# Fitting a nanobody to a Lachnospiraceae anti-sigma factor antagonist

How can a binder cover hydrophobic side chains while also satisfying the charged and polar groups beside them? That is the problem posed by this mostly helical site on an anti-sigma factor antagonist from Lachnospiraceae. Its leucines and aromatic rings benefit from leaving water, whereas its serine, arginine and glutamates pay for burial unless they find new partners.

Target sequence: MTVEKEQNGDTLIVKICGSVDANTANDLRSELIDEFDDVRLVHFNMKDMDYISSAGLRVILEVYQILEEKEGKLIIENVREEIRDIFELTGFPKYMEFRY

Starting nanobody: QVQLQESGGGLVQAGDSLRLSCAASGRSISSLSAGWFRQAPGKEREFVAASGERTNYADSVKGRFTISRNNAKNTVYLQMNSLKPEDTAVYYCVASLILLPVPTPDPELYLYWGQGTQVTVSS

The two are predicted to dock like this:
């Protein structure tokens, strides 16, 4: 699993590649948790993400909480068709914006 | 942030009933999934019940335990009937950040955990 980050002003774009599972979710968390001081908008680009486990979903929720507390926004982009049901089953689309 | 405080644990006899309460602060429970896990000595944490858009129960407690809420008091309850020695555990109140369509038995989606309350069921 690899994470590419690009910040432009108050916008952080995070590209996730590979699988986010119990072995890699902490790595994703570590890449993100201290990046939000100047950030109000986060895009997760999941075009190259093959899988996400509940441990990975927990990281997404932690990011959501940080942004909600500062009136920021979280946008999830390009989730592959074969894993979209993971997000639908959690109800995430009621809380964060999804762009396909 | 959400803080959770359990109460109502204690020592009871097999066959007795007990009601656990969980007072939440920081957010309204109407916007969260909330529920209960338990842990017996030497065992892993075990899902008991949770309430989101729907309610989910562990098979071992179905028909005996009932989860409910009082949104005005920001409180979640677990009514435990027909208690067995196997129900002996520390019971933890848990909550998610969001209202789950079907509350999962996976502890990862419950970011908030209380301190726990002991329930002991003697034979």

Residues are numbered sequentially along each chain, without an antibody numbering scheme. All structures and changes in binding are computed predictions, and none has been checked by experiment.

In the starting model, the nanobody's third binding loop, CDR3, supplies most of the interface, covering target residues that include Leu57, Leu61, Phe92 and Tyr95. Outside that loop, binder Arg27 and Glu53 form salt bridges with target Glu68 and Lys94, respectively. Each round mutates the baseline, meaning the best design so far, and is judged against it.

## Pro101→Gly

What happens when Pro101→Gly removes a proline ring from CDR3?

The mutation is predicted to diminish binding, so the starting design remains the baseline. The proline rests against target Leu89, Thr90 and Gly91, whereas glycine only grazes the first two. Lost packing and a looser backbone probably both contribute.

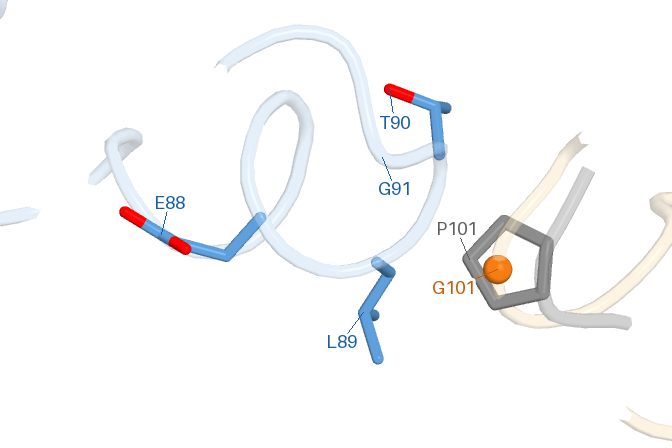
Pro101→Gly, with the old residue in gray, the new one in orange, and target Glu88, Leu89, Thr90 and Gly91 in blue. Each close-up shows one of several predicted models, with close polar atoms joined by dashes; the text follows the consensus of the predictions, so the two can differ.

## Leu97→Asp/Leu109→Asn

How does CDR3 respond to two polar replacements, Leu97→Asp/Leu109→Asn?

The pair is predicted to diminish binding greatly and is dropped. In the baseline, binder Leu97 lies against target Gln65, and binder Leu109 against target Leu57. The variant cannot be placed reliably on the target. Losing nonpolar surface is a plausible cause, but this round cannot divide the blame.

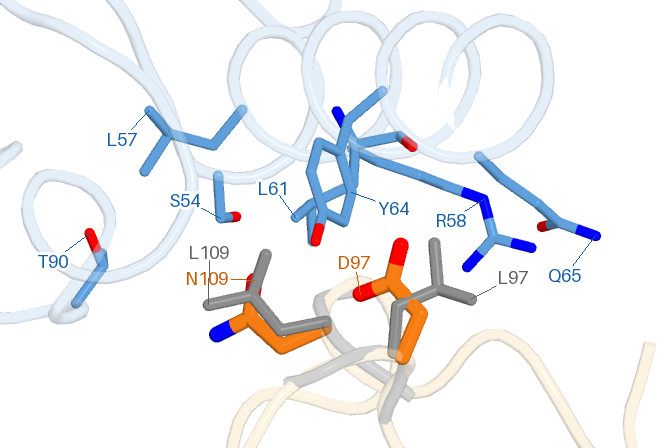
Leu97→Asp/Leu109→Asn overlaid on the baseline pose, with target Leu57, Leu61, Tyr64 and Gln65.

## Leu109→Ile

What does a change of isomer, Leu109→Ile, do to the nanobody?

It is predicted to diminish binding sharply, and leucine stays. Leucine meets target Leu57, while the isoleucine variant has no dependable bound arrangement. Isoleucine is similarly hydrophobic but branches closer to the backbone, which suggests that shape matters here.

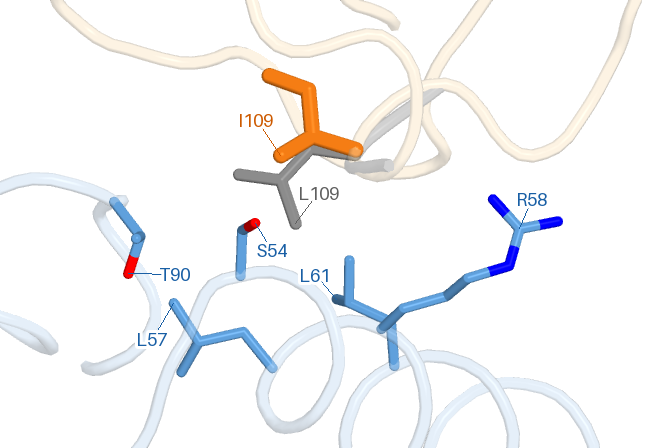
Leu109→Ile superimposed on the baseline pose, beside target Leu57, Arg58 and Leu61.

## Leu97→Asn

How does the binder fare with the amide introduced by Leu97→Asn?

This mutation is predicted to diminish binding and is set aside. Leucine leans on target Gln65, and although asparagine could in principle hydrogen-bond to a glutamine, the modelled complex is too uncertain to show any contact. The larger, nonpolar side chain may support the loop better.

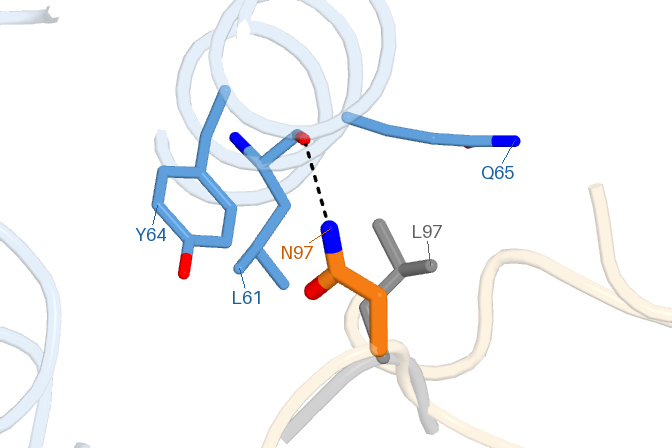
Leu97→Asn near target Leu61, Tyr64 and Gln65.

## Leu109→Asp

What follows when Leu109→Asp adds a negative charge to CDR3?

Aspartate is predicted to diminish binding severely, leaving the baseline unchanged. The original leucine contacts target Leu57, but no trustworthy complex emerges for the variant. A carboxylate is costly to strip of water, and a neighboring leucine would presumably offer nothing in return.

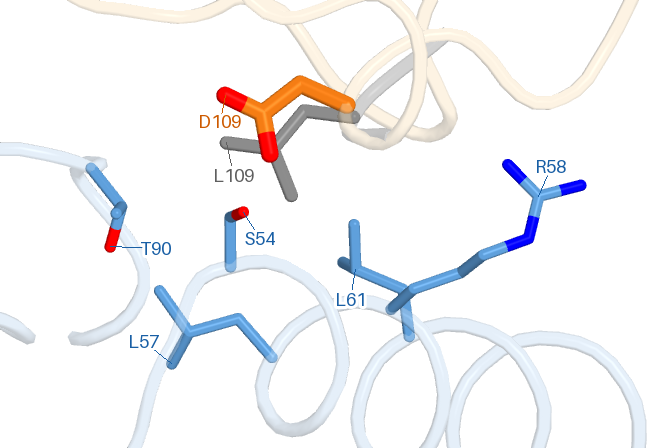
Leu109→Asp placed on the baseline pose, with target Ser54, Leu57, Arg58 and Leu61.

## Ile98→Phe

Does an aromatic ring in CDR3, through Ile98→Phe, make a difference?

The mutation is predicted to leave binding about the same, so it is not adopted. Isoleucine sits against target Leu61, Phe92 and Tyr95. Phenylalanine keeps those neighbors and also reaches target Tyr64 and Met96, but binder Leu109 loses its packing with target Leu57. The gain in one place may be offset by the loss in another.

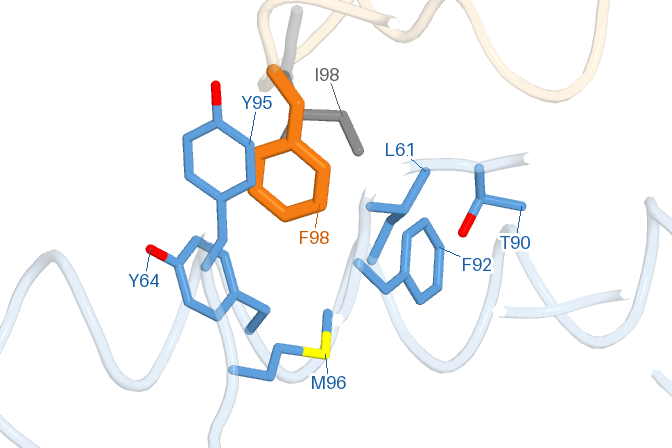
Ile98→Phe among target Leu61, Tyr64, Phe92, Tyr95 and Met96.

## Glu108→Asn/Leu111→Met

What is the joint effect of Glu108→Asn/Leu111→Met in CDR3?

Together they are predicted to boost binding, and the variant becomes the baseline. Like the glutamate, binder Asn108 contacts target Ser54 and Ala55 and has a backbone hydrogen bond with target Arg58, but it adds a hydrogen bond to Ser54. Binder Met111 stays against Arg58 while exchanging target Leu61 for Glu62. The new hydrogen bond is an attractive explanation, though this round alone cannot credit either mutation.

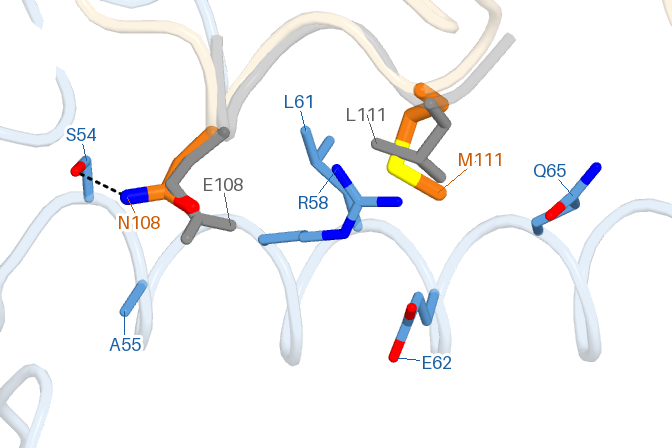
Glu108→Asn/Leu111→Met beside target Ser54, Ala55, Arg58, Leu61 and Glu62.

## Ile98→Lys

What comes of Ile98→Lys, which puts a positive charge in CDR3?

Lysine is predicted to boost binding and is carried forward. Isoleucine's packing against target Leu61, Phe92 and Tyr95 gives way to backbone hydrogen bonds with target Lys94 and Tyr95.

Other contacts shift too. Binder Leu97 moves from target Gln65 to Tyr95, and binder Gln1 gains hydrogen bonding and packing with target Glu69. Binder Leu99 loses its backbone hydrogen bond to target Tyr95, and binder Pro101 leaves target Thr90. With no salt bridge modelled for the lysine, the benefit may come from a resettling of the loop.

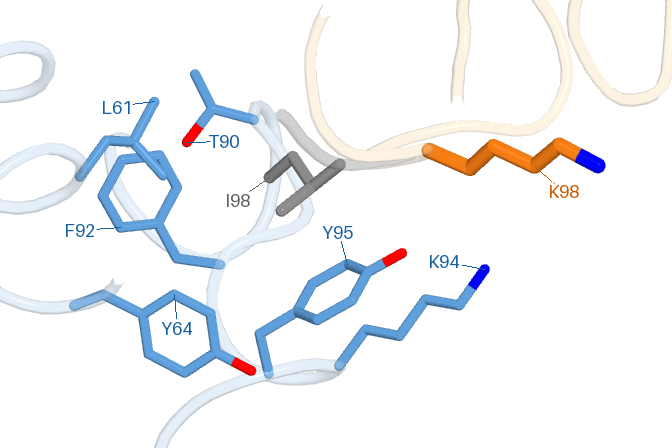
Ile98→Lys with target Leu61, Phe92, Lys94 and Tyr95.

## Asn108→Glu

How does the original residue perform when Asn108→Glu returns it to this baseline?

The reversal is predicted to diminish binding, so asparagine is retained. Glutamate lies against target Ser54 and Ala55 but lacks asparagine's hydrogen bonds with target Ser54 and Arg58. Binder Met111 also loses contact with target Glu62. This single change supports a contribution from Asn108, probably because its short, neutral amide fits the serine well.

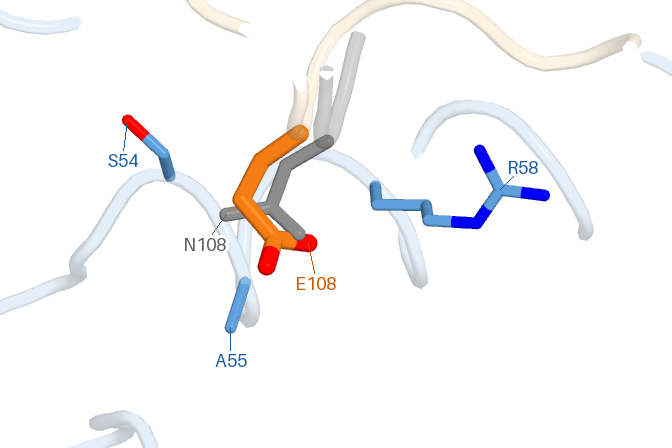
Asn108→Glu next to target Ser54, Ala55 and Arg58.

## Ser96→Gly

What does trimming the start of CDR3 with Ser96→Gly do?

The mutation is predicted to boost binding and joins the baseline. Neither serine nor glycine touches the target consistently, and the only other change is that binder Gln1 stops packing against target Glu69. The contacts do not explain the gain, although glycine might let the loop adopt its bound shape with less strain.

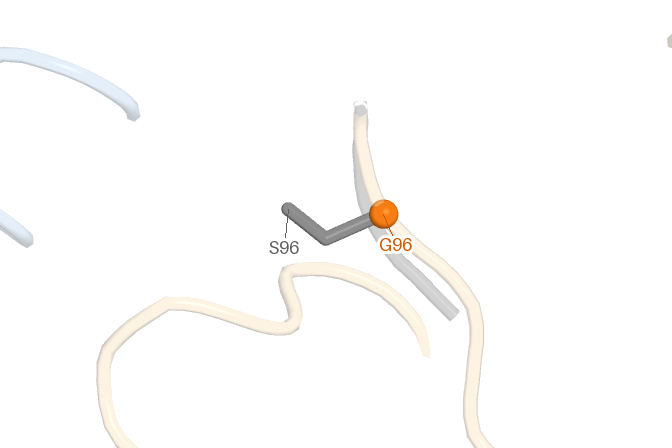
Ser96→Gly, with no target residue near enough to be drawn.

## Leu99→Met/Asp106→Val

How does the nanobody respond to Leu99→Met/Asp106→Val in CDR3?

This combination is predicted to diminish binding greatly and is discarded. Binder Leu99 nestles against target Phe92 and Tyr95, and binder Asp106 hydrogen-bonds to target Ser54. The variant's placement is uncertain. Valine's side chain cannot form that bond, and methionine may fit the rings less well, but their effects are not separated.

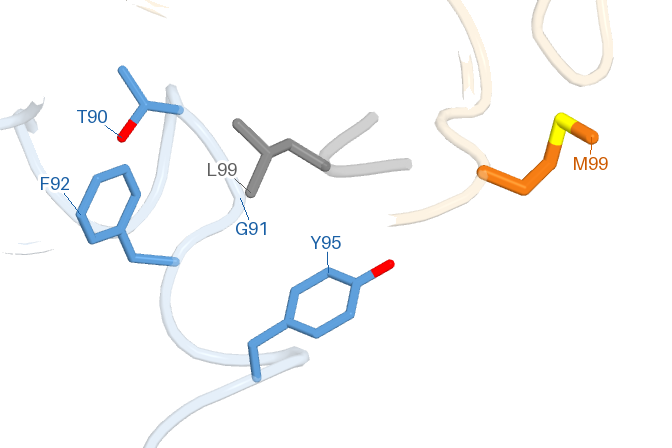
Leu99→Met overlaid on the baseline pose, with target Thr90, Gly91, Phe92 and Tyr95.

## Leu97→Gly

What if Leu97→Gly places a second glycine beside binder Gly96?

The change is predicted to diminish binding steeply, and the baseline holds. Binder Leu97 by now lies against the rings of target Tyr64 and Tyr95, and without it the model finds no convincing complex. Glycine probably leaves those rings uncovered and may make the loop too mobile.

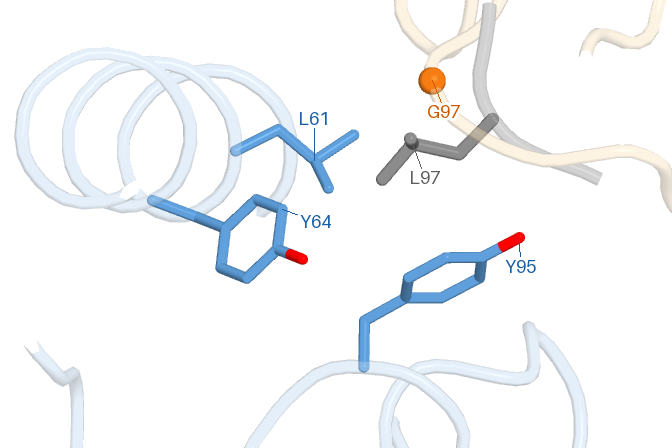
Leu97→Gly set on the baseline pose, near target Leu61, Tyr64 and Tyr95.

## Leu109→Glu

What does the longer acidic side chain of Leu109→Glu do in CDR3?

Glutamate is predicted to diminish binding heavily and is not kept. In this baseline the leucine only brushes target Leu57, Arg58 and Leu61, yet the variant has no well-defined position on the target. Such light contacts hardly explain so large a loss. Since isoleucine and aspartate also fare badly, leucine's shape and nonpolar character may both help organize the loop.

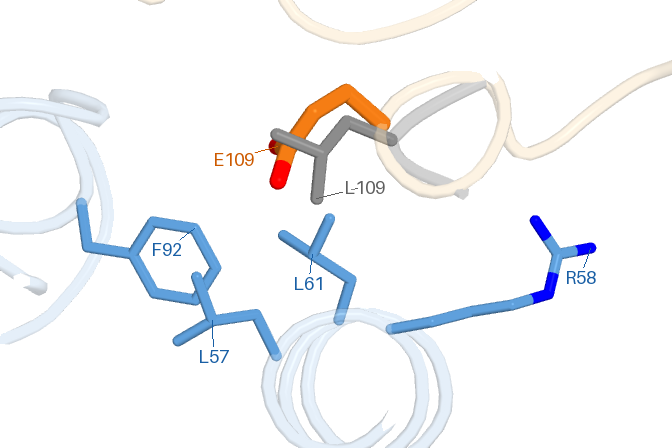
Leu109→Glu superimposed on the baseline pose, with target Leu57, Arg58, Leu61 and Phe92.

## Leu97→Trp

How does enlarging a CDR3 side chain through Leu97→Trp turn out?

It is predicted to diminish binding greatly, so leucine remains. The packing against target Tyr64 and Tyr95 is not replaced by any reliably modelled interface. Tryptophan can stack with tyrosines, but its rigid double ring is probably too bulky for this space.

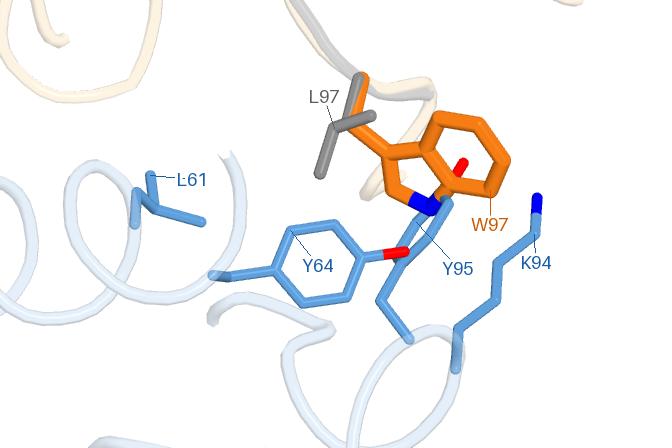
Leu97→Trp placed on the baseline pose, beside target Leu61, Tyr64, Lys94 and Tyr95.

## Met111→Tyr

What results when Met111→Tyr exchanges a flexible CDR3 side chain for a ring?

Tyrosine is predicted to diminish binding sharply and is rejected. Methionine lies along target Arg58 and Glu62, while tyrosine contacts target Glu62 and Gln65 and gives up the arginine. A flexible aliphatic chain may follow the arginine's hydrocarbon stem more closely than a rigid ring can here.

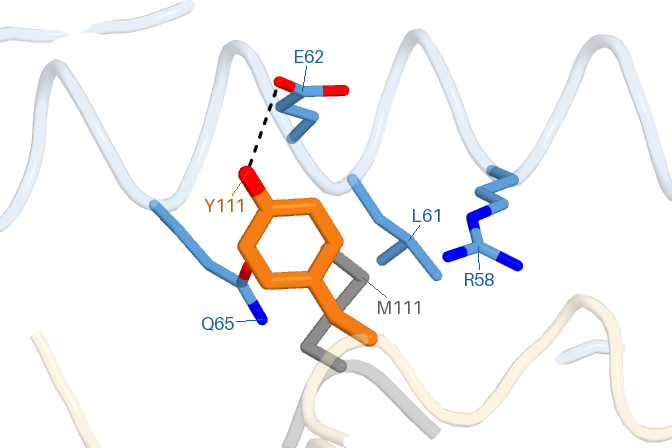
Met111→Tyr with target Arg58, Leu61, Glu62 and Gln65.

## Leu97→Thr

What is the effect of Leu97→Thr, which gives CDR3 a small, branched alcohol?

The mutation is predicted to diminish binding severely, and the baseline is unchanged. Leucine spans target Tyr64 and Tyr95, whereas the threonine variant cannot be positioned with confidence. Taken with asparagine, glycine and tryptophan, this suggests a need for a medium-sized nonpolar side chain.

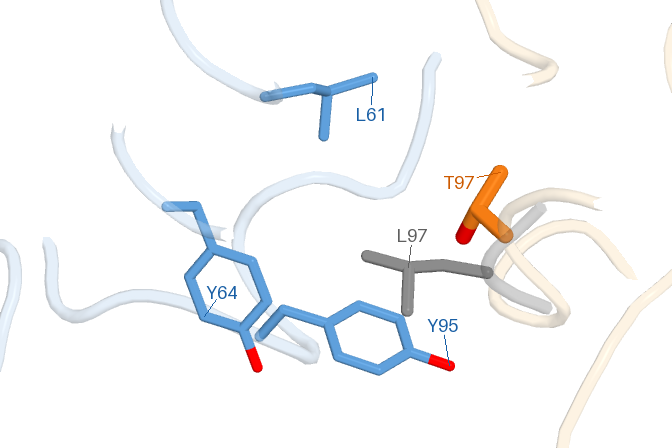
Leu97→Thr overlaid on the baseline pose, near target Leu61, Tyr64 and Tyr95.

## Met111→Leu

What happens when Met111→Leu puts the starting residue back in CDR3?

Leucine is predicted to boost binding, giving a new baseline. It keeps methionine's contacts with target Arg58 and Glu62 and adds target Leu61, probably because its branched end covers more of that hydrophobic surface. This suggests that the earlier gain from Glu108→Asn/Leu111→Met comes from the asparagine, although the loop has changed in between.

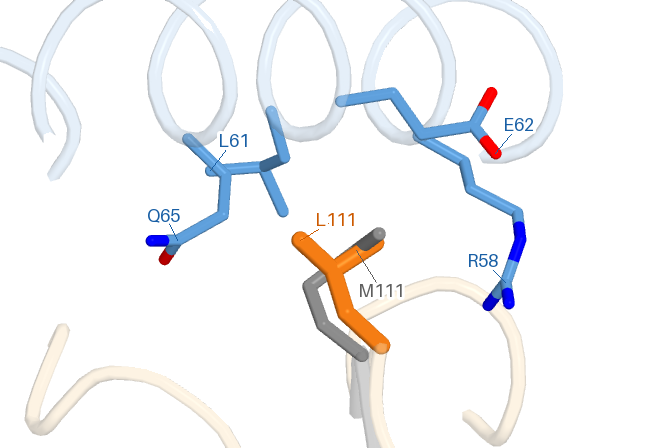
Met111→Leu beside target Arg58, Leu61, Glu62 and Gln65.

## Pro107→Gly

How does the nanobody fare when Pro107→Gly frees the CDR3 backbone between binder Asp106 and Asn108?

The mutation is predicted to diminish binding greatly, so the baseline keeps its proline. That ring makes only glancing contact with target Arg58, yet the glycine variant cannot be placed reliably on the target. Direct contact does not account for a loss of this size. Proline's rigidity may instead hold its two neighbors in position to hydrogen-bond with target Ser54.

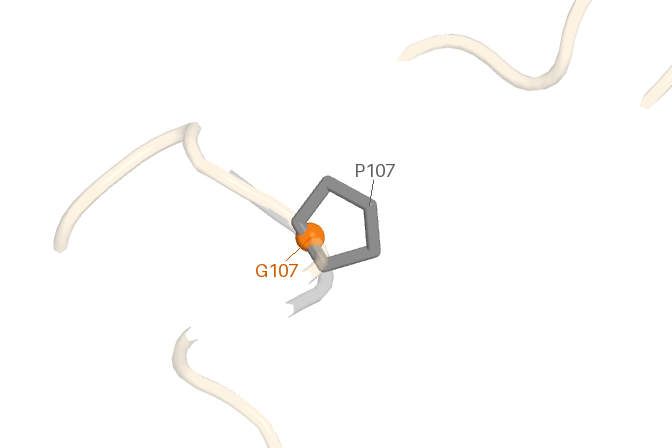
Pro107→Gly, with no target residue close enough to be shown.

## Ser96→Gly/Ile98→Lys/Glu108→Asn

The best design overall carries Ser96→Gly/Ile98→Lys/Glu108→Asn, a combination predicted to boost binding greatly over the starting nanobody. Its interface is modelled with confidence.

Final nanobody: QVQLQESGGGLVQAGDSLRLSCAASGRSISSLSAGWFRQAPGKEREFVAASGERTNYADSVKGRFTISRNNAKNTVYLQMNSLKPEDTAVYYCVAGLKLLPVPTPDPNLYLYWGQGTQVTVSS

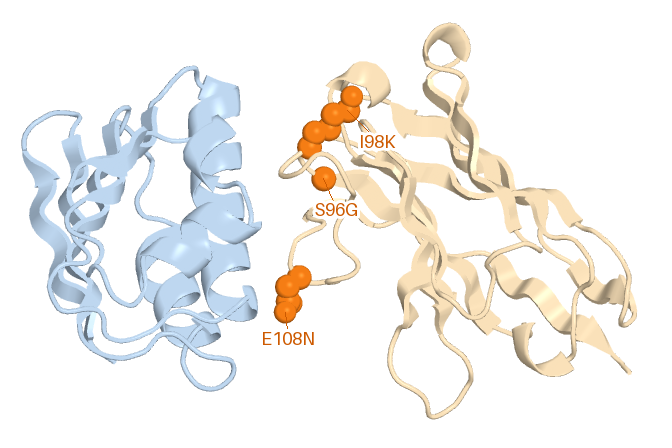
The whole final complex, with the target in pale blue, the binder in pale orange and the side chains that differ from the start as orange spheres.

## What this target wants from a binder

The predictions favor a CDR3 that lays leucines across the target's hydrophobic patch. Binder Leu97 covers target Tyr64 and Tyr95, binder Leu109 meets target Leu61, and binder Leu111 lies along target Arg58, Leu61 and Glu62. Binder Leu99 and Leu100 extend the cover around target Gly91, though neither is tested alone.

Around that patch, the models favor well-placed hydrogen bonds: binder Asn108 and Asp106 with target Ser54, and backbone bonds linking binder Lys98 to target Lys94 and Tyr95. Binder Tyr112 and Arg27, which are never mutated, supply polar partners for target Gln65 and Glu68, respectively. Loop shape appears to matter too, with glycine preferred at binder position 96 and proline at 101 and 107.

The predictions argue against polar, tiny or oversized residues at binder position 97, acids or even isoleucine at 109, glycine at 101 or 107, glutamate at 108, and tyrosine at 111.